# Fitting a nanobody to a DUF5629 domain

How can a binder cover oily side chains while satisfying the acids and exposed backbone groups beside them? This site on a DUF5629 domain-containing protein from an unclassified Pseudomonas presents all three. The structures and outcomes here are computed predictions, with no affinity measurements behind them.

Target: MTQTLLTTIPTSDMLVIDGLYTFDFRLEDQHLHITTTEGREEKRWNFDLQQLQAATFDEASQSWTLTDGTGEHRLVCMNGATGNNNDEDEADDDA

Starting nanobody: DVQLVESGGGLVQPGGSLRLSCAASESIAGLYNIAWYRQGPGEQRELVAVIDIRGRTNYADSVKGRFTISRDNAKNMVYLLMSNLRPEDTAVYYCNRDENYPWGQGTQVTVSS

The two are predicted to dock like this:
């Protein structure tokens, strides 16, 4: 079974892209859209199907290398399967 | 630029608990996702837990069910509650806003029988 980004992203809870953490990503119509906030900056990445299919996986680091029109990026997909260890507070009112 | 200072490390026995603190020099509310990392002897630094500006969390598989990350935006603090500690949790623990920013001094956690 060949692992691909298209099969890995749907099971991911969080991504690390170029060292930045984000929970705000979606795979729609075989396009991956990633956004994150760092201070006052909003950063965005977009990958089309060809770029996603061209990604290479490094088993030693468990990370993907892929490119968009701006350069090469490193992506780590964090699996969302967690034990019941949360004491989560919903941050509805919290900035 | 925000500065983050780690504290709360120490020597604990296996099965013990410890709470680490990450104190921010200015407000982190709505601005920064914060993560804890650790680096064991002779090892690369690894991500342990993340909490975003909305309180969503993610954990490394090695600590799921044992560690809890939380944030108190009013106090500009992020915490890592570590339970059921194991010798392999021995490391210097760091908090940071992302992997591209300078690392602090960290706080040493040693789990030894």
């Amino acid at each position: 079974m060949t692992q691909t980004l298209l099969t890995t992203i749907p099971t991911s809870d969080m991504l690390v892209i170029d060292g930045l953490y984000t929970f705000d990503f979606r795979l729609e119509d075989q396009h991956l859209h990633i956004t994150t906030t760092e201070g006052r900056e909003e950063k965005r990445w977009n990958f089309d199907l060809q770029q996603l299919q061209a990604a290479t996986f490094d088993e030693a680091s468990q990370s993907w290398t892929l490119t968009d029109g701006t350069g090469e990026h490193r992506l780590v997909c964090m699996n969302g399967a967690t034990g019941n260890n949360n004491d989560e507070d919903e941050a509805d009112d919290d900035a | 630029d925000v500065q983050l200072v780690e504290s709360g490390g120490g020597l604990v026995q296996p099965g013990g608990s410890l709470r680490l603190s990450c104190a921010a020099s200015e407000s982190i509310a709505g601005l920064y996702n914060i993560a804890w990392y650790r680096q064991g002897p002779g090892e690369q630094r690894e991500l342990v837990a993340v909490i975003d500006i909305r309180g969503r969390t993610n954990y490394a598989d090695s600590v799921k069910g044992r560690f809890t990350i939380s944030r108190d935006n009013a106090k500009n603090m992020v915490y890592l509650l570590m339970s059921n500690l194991r010798p392999e949790d021995t490391a210097v623990y760091y908090c940071n806003r992302d992997e591209n920013y300078p690392w602090g001094q960290g706080t040493q956690v040693t789990v030894s029988s």

Numbering is sequential along each chain and follows no antibody scheme. Each trial mutates the parent, the best design up to that point, and is compared with it.

## Trial 1: D to I at position 98

Binder D98, in CDR3, rests against target L20, close to the like charge of E38. Isoleucine is predicted to impair binding and is dropped. No reliable pose emerges, but a purely nonpolar group may be a poor neighbor for that acid.

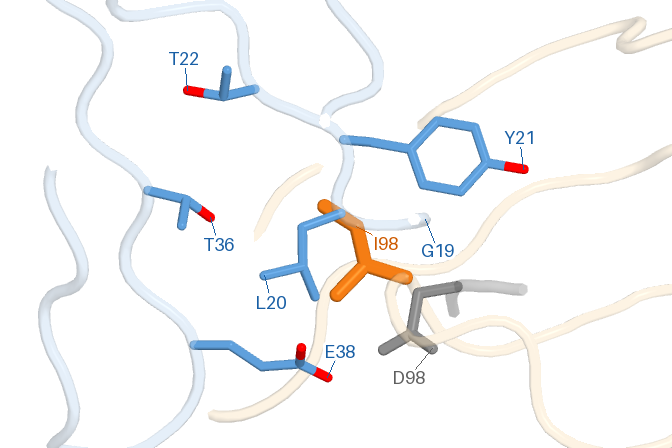
D to I at position 98 near target L20 and E38, with the old side chain gray, the new one orange and target residues blue. The close-ups each come from a single predicted structure, whose polar contacts are dashed; only those that persist from model to model count as bonds in the text.

## Trial 2: R to I at position 56

In CDR2, R56 lies against target F23 and forms a salt bridge with D24. With isoleucine the modelled interaction gets much weaker, so arginine stays. The variant cannot be placed with confidence, though loss of the charge pair is a likely cost.

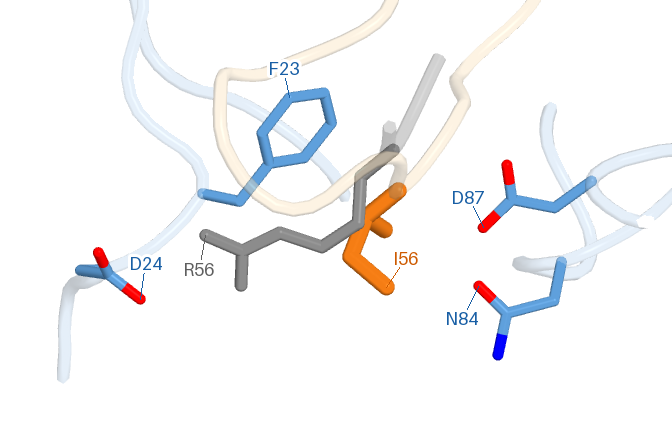
R to I at position 56, with target F23 and D24.

## Trial 3: D to S at position 52

D52 of CDR2 also touches target F23. Serine underperforms in silico and is set aside. Its pose is uncertain; the smaller side chain may cover the ring less well or give the loop less support.

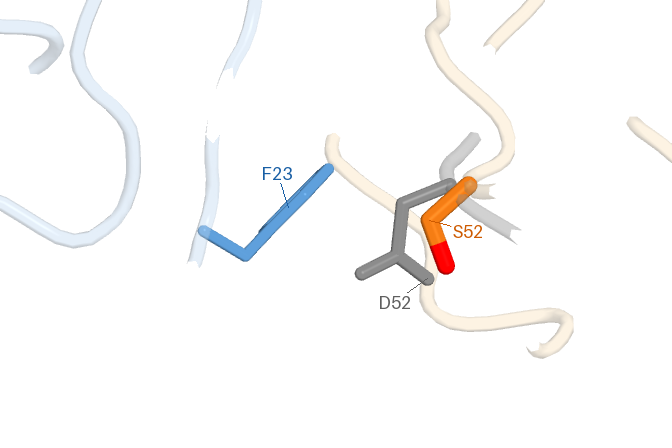
D to S at position 52, beside target F23.

## Trial 4: D to N at position 98

Binder D98, touching target L20 and facing E38, becomes its neutral amide. The calculation favors this mutation, and it enters the parent. N98 keeps the L20 contact and hydrogen-bonds to E38, while framework L47 gains contact with target M78. Unlike isoleucine, asparagine apparently turns repulsion into attraction with little change of shape.

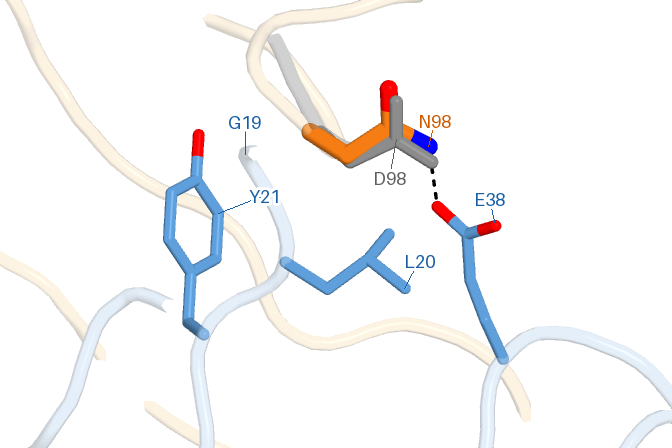
D to N at position 98, with target L20 and E38.

## Trial 5: N to F at position 58

N58 of CDR2 sits against target M14 and F23. Phenylalanine is predicted to improve binding greatly and is carried forward. In a shifted pose, the ring keeps both neighbors and reaches target D13, M78, N79 and G80, while binder I53 meets target T37. A broad aromatic face probably buries this methionine-rich patch better than a small amide can.

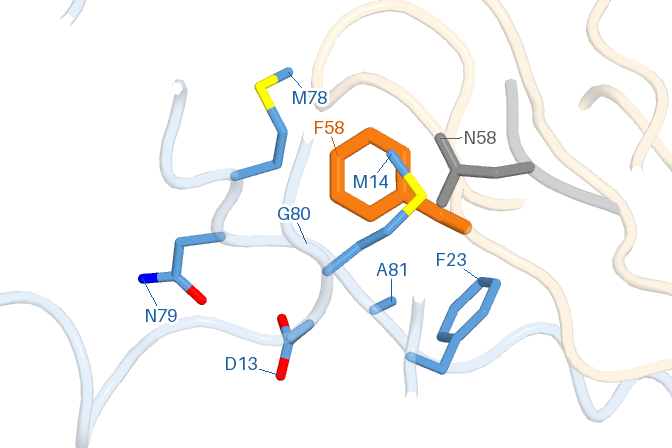
N to F at position 58, among target M14, F23 and M78.

## Trial 6: T to I at position 57

T57 of CDR2 only grazes target F23. Isoleucine leaves the modelled interaction about the same, and the parent stands. The new side chain is just as peripheral, which may explain the indifference.

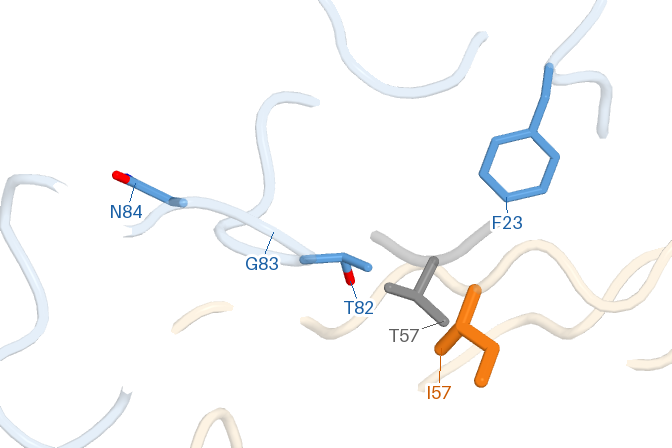
T to I at position 57, with target F23 and G83.

## Trial 7: G to L at position 55

G55, in CDR2, has no lasting contact with the target. Leucine makes no appreciable difference in silico and is not adopted. It too finds no steady partner, so the added bulk seems merely tolerated.

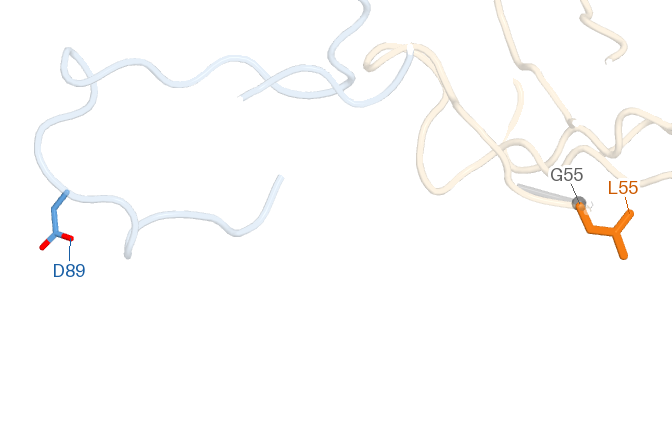
G to L at position 55, with target D89.

## Trial 8: R to S at position 97

R97 of CDR3 forms a salt bridge with target E38. With serine the modelled interaction gets stronger, giving a new parent. S97 only brushes target G19, L20 and Y21, but binder Y101 now hydrogen-bonds to E38 and binder N33 settles against Y21. Removing the long side chain may let these neighbors fit more closely, outweighing the lost bridge.

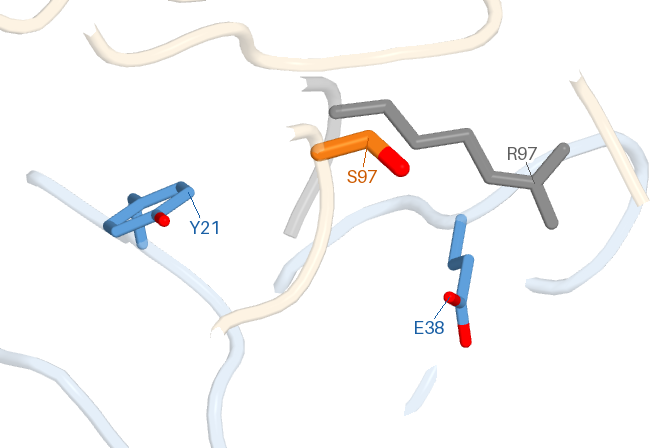
R to S at position 97, with target Y21 and E38.

## Trial 9: N to R at position 96

N96 of CDR3 lightly touches target Y21. Arginine is disfavored by the calculation and is discarded. Its own contact stays marginal, but the pose moves. Binder E99 gains target V16, while binder N33, F58 and Y101 lose, respectively, packing against Y21, contact with G80 and the bond to E38. Accommodating arginine seems to unsettle distant parts of the interface.

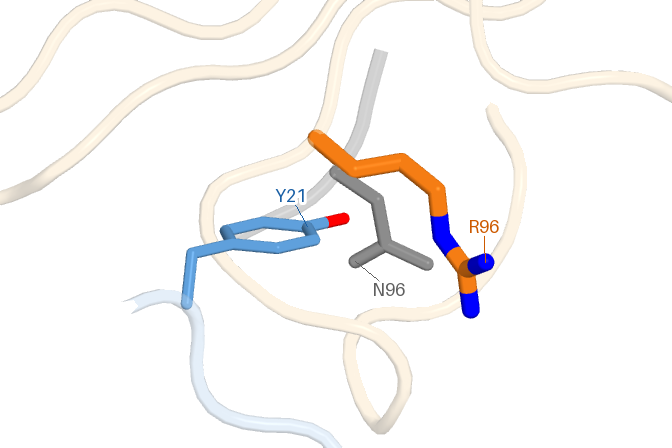
N to R at position 96, beside target Y21.

## Trial 10: I to Y at position 53

I53 of CDR2 leans on target T37. The tyrosine variant underperforms in silico, leaving the parent unchanged. Y53 keeps that contact and adds a hydrogen bond to target D24, so the contacts do not explain the decline.

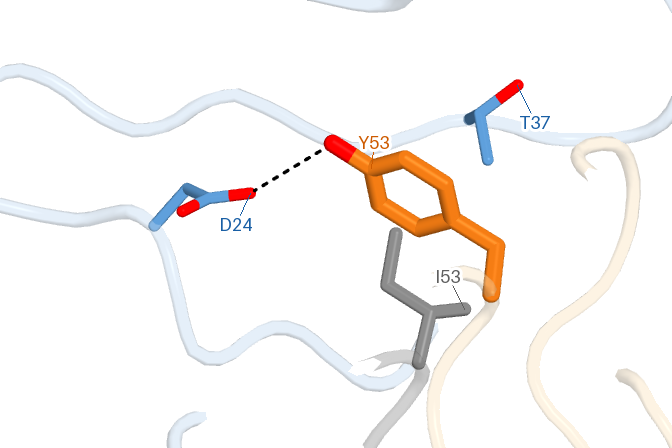
I to Y at position 53, with target D24 and T37.

## Trial 11: N to R at position 33

In CDR1, N33 lies against target Y21 and hydrogen-bonds to its backbone and to T36. Arginine is predicted to impair binding severely and is rejected. R33 retains these interactions and bonds to the backbone of target T37, and other contacts appear as the pose shifts. However, binder L31 loses its backbone bond and packing with target G39, and binder Y32 leaves E38. The longer side chain probably dislodges CDR1.

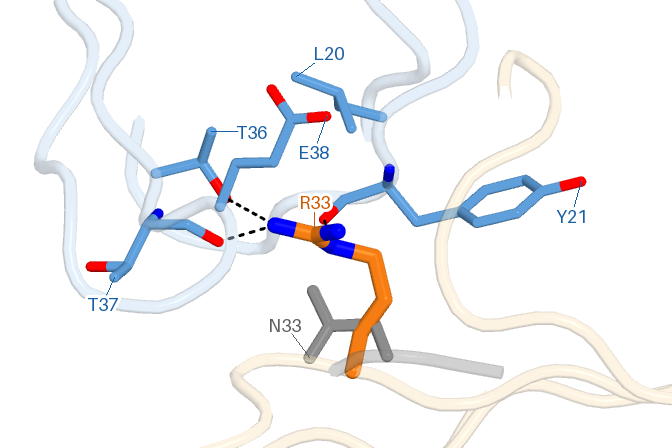
N to R at position 33, with target Y21, T36 and T37.

## Trial 12: V to L at position 50

V50 of CDR2 contacts target M14 and Y21. Predicted binding is essentially level with leucine, so valine remains. L50 also reaches target F23, binder L47 meets Y21, and binder G55 and T57 form backbone hydrogen bonds with target N85 and G83. Why these additions bring no computed gain is unclear.

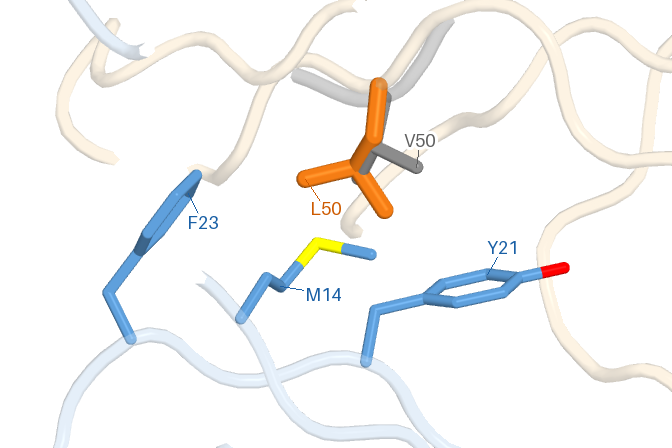
V to L at position 50, among target M14, Y21 and F23.

## Trial 13: N to Y at position 33

Tyrosine replaces binder N33, the amide that touches target Y21 and links its backbone to T36. The modelled interaction gets far weaker, and asparagine is retained. Y33 still touches Y21 but makes neither hydrogen bond. The pose changes: binder Y32 trades target E38 for T22, D24 and T37, and L31 again separates from target G39. As with arginine, excess size is the likely problem.

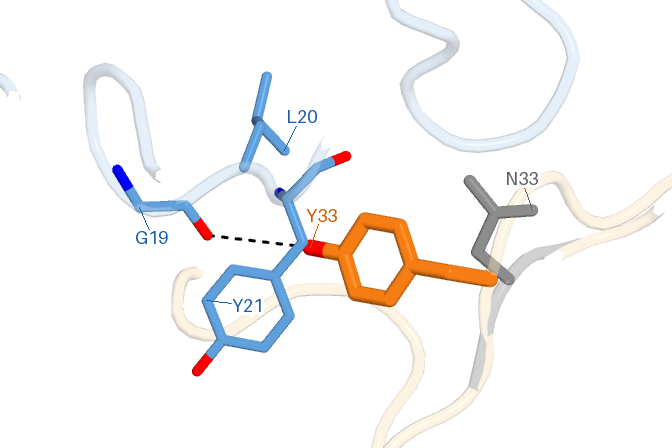
N to Y at position 33, with the parent overlaid on the variant's pose near target L20 and Y21.

## Trial 14: A to F at position 35

The methyl group of A35, in CDR1, meets target Y21. The calculation strongly disfavors phenylalanine, which is not kept. There is no dependable pose to inspect, but a second ring would plausibly crowd the space that Y21 occupies.

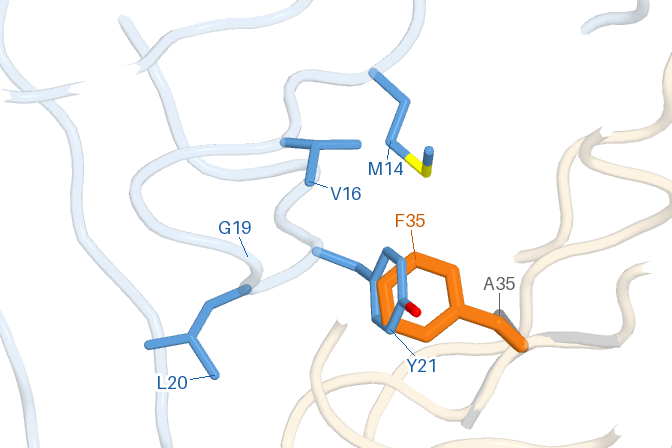
A to F at position 35, overlaid on the parent's pose near target V16 and Y21.

## Trial 15: V to M at position 50, I to V at position 53, G to F at position 55

Within CDR2, V50 touches target M14 and Y21, I53 touches T37, and G55 has no steady partner. The combined mutations outperform the parent in silico, and all are carried forward.

M50 extends its contacts to target F23, while V53 lets go of T37. F55 lies against target N85 and N86 and pairs its backbone with that of N85. Binder L47 gains target M14 and Y21, and binder T57 bonds to the G83 backbone. Similar backbone bonds brought no gain in trial 12, so the extra packing may matter, but no single mutation can be credited.

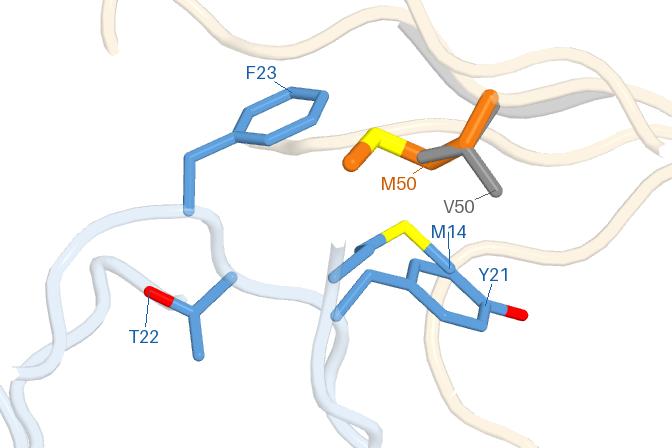
V to M at position 50, among target M14, Y21 and F23.

## Trial 16: I to F at position 51, F to I at position 55, R to L at position 56

Binder I51 skims target N85, F55 engages N85 and N86, and R56 touches F23 while pairing with D24. Together these CDR2 mutations are predicted to impair binding sharply, and none is kept. No trustworthy pose results. Losing the salt bridge would fit trial 2, although the other changes may contribute.

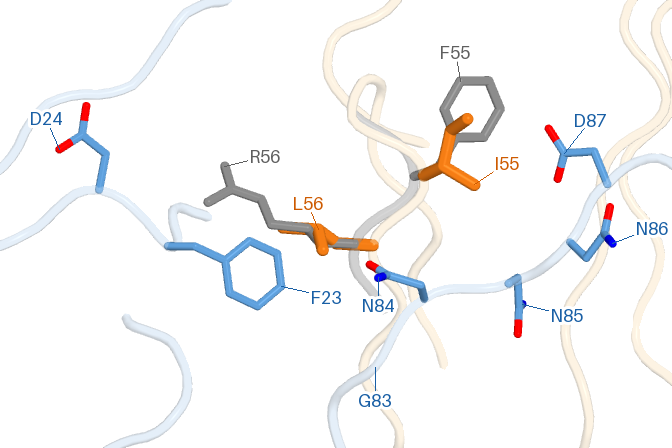
F to I at position 55 and R to L at position 56, with target F23, D24, N85 and N86.

## Trial 17: F to W at position 55

Binder F55 covers target N85 and N86, with a backbone bond to N85. The calculation rates tryptophan about equal, so phenylalanine stays. W55 preserves these interactions, while binder N98 and E99 pick up target G19 and V16. Either ring appears sufficient here.

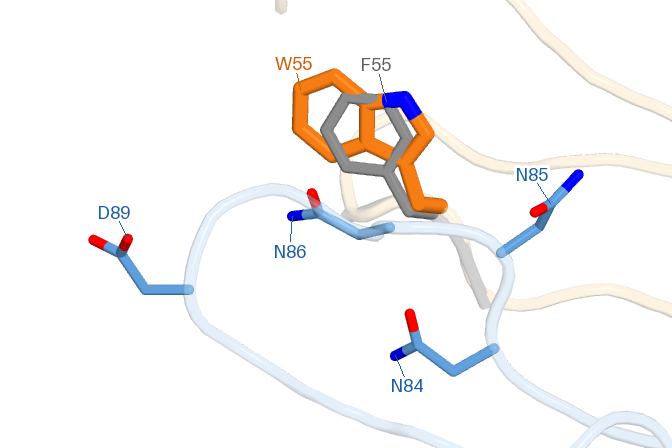
F to W at position 55, with target N85 and N86.

## Trial 18: N to Q at position 98

Binder N98 touches target L20 and hydrogen-bonds to E38. Glutamine, one methylene longer, underperforms by a wide margin in silico and is dropped. Both interactions survive, yet binder Y32, L47 and F55 lose packing against target E38, M78 and N85, respectively. The longer amide may keep its bond at the expense of the surrounding fit.

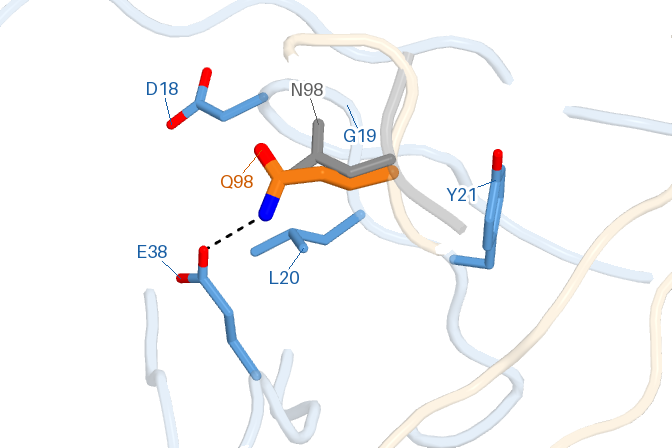
N to Q at position 98, with target L20 and E38.

## Trial 19: S to I at position 97

Binder S97 makes glancing contact with target G19, L20 and Y21. Isoleucine weakens the modelled interaction, so serine remains. I97 brushes only Y21, and binder N98 gains contact with that ring. However, binder Y32 parts from target E38 and L47 from M14, and N33 loses its bond to T36. As with arginine, bulk here seems to hinder the neighbors.

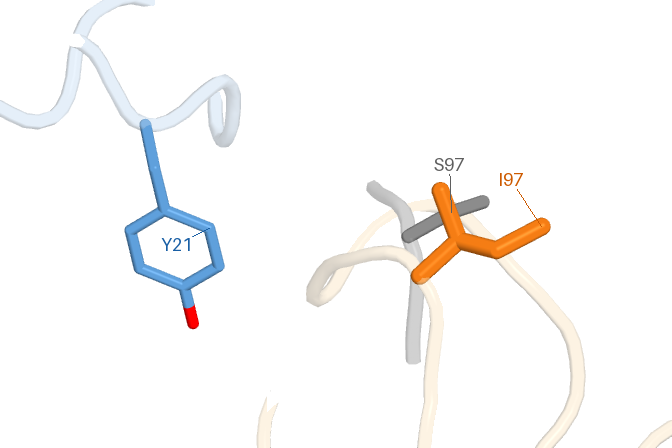
S to I at position 97, beside target Y21.

## The resulting design

The best design comes from trial 15 and is predicted to bind far better than the start, with a confidently modelled interface. Its new residues are M50, V53, F55, F58, S97 and N98.

Final nanobody: DVQLVESGGGLVQPGGSLRLSCAASESIAGLYNIAWYRQGPGEQRELVAMIDVRFRTFYADSVKGRFTISRDNAKNMVYLLMSNLRPEDTAVYYCNSNENYPWGQGTQVTVSS

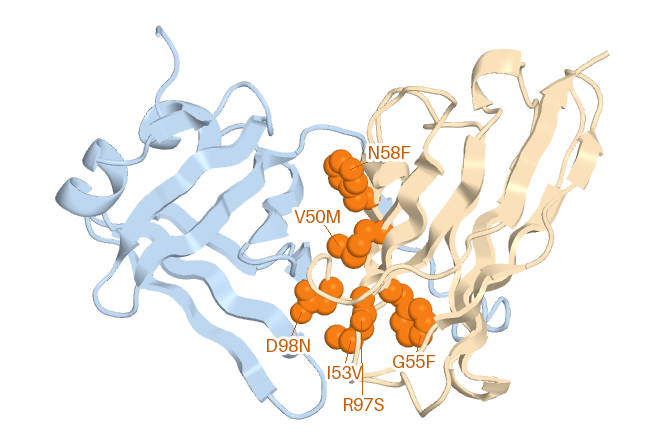
The final complex, with the target pale blue, the binder pale orange and side chains that differ from the start as orange spheres.

## What this target wants from a binder

The predictions favor nonpolar cover for target M14, Y21, F23 and M78, most clearly an aromatic ring at binder position 58. L47 and M50 share this patch, and framework Y37 hydrogen-bonds to Y21. M50, V53 and F55 are favored as a set, with tryptophan also tolerated at 55.

Around the target's acids, the calculation prefers arginine at binder position 56 for D24 and a short, neutral amide at 98 for E38. It also favors keeping binder D52, and compact residues near target Y21: N33, A35, N96 and S97. Backbone hydrogen bonds from binder L31, F55, T57 and E99 line the modelled interface.

The changes to avoid, on these predictions, are enlarging those compact residues, placing tyrosine at 53, making 56 or 98 aliphatic, and lengthening the amide at 98. A new local contact is no assurance of stronger predicted binding, particularly when CDR1 loses its hold on target E38 and G39.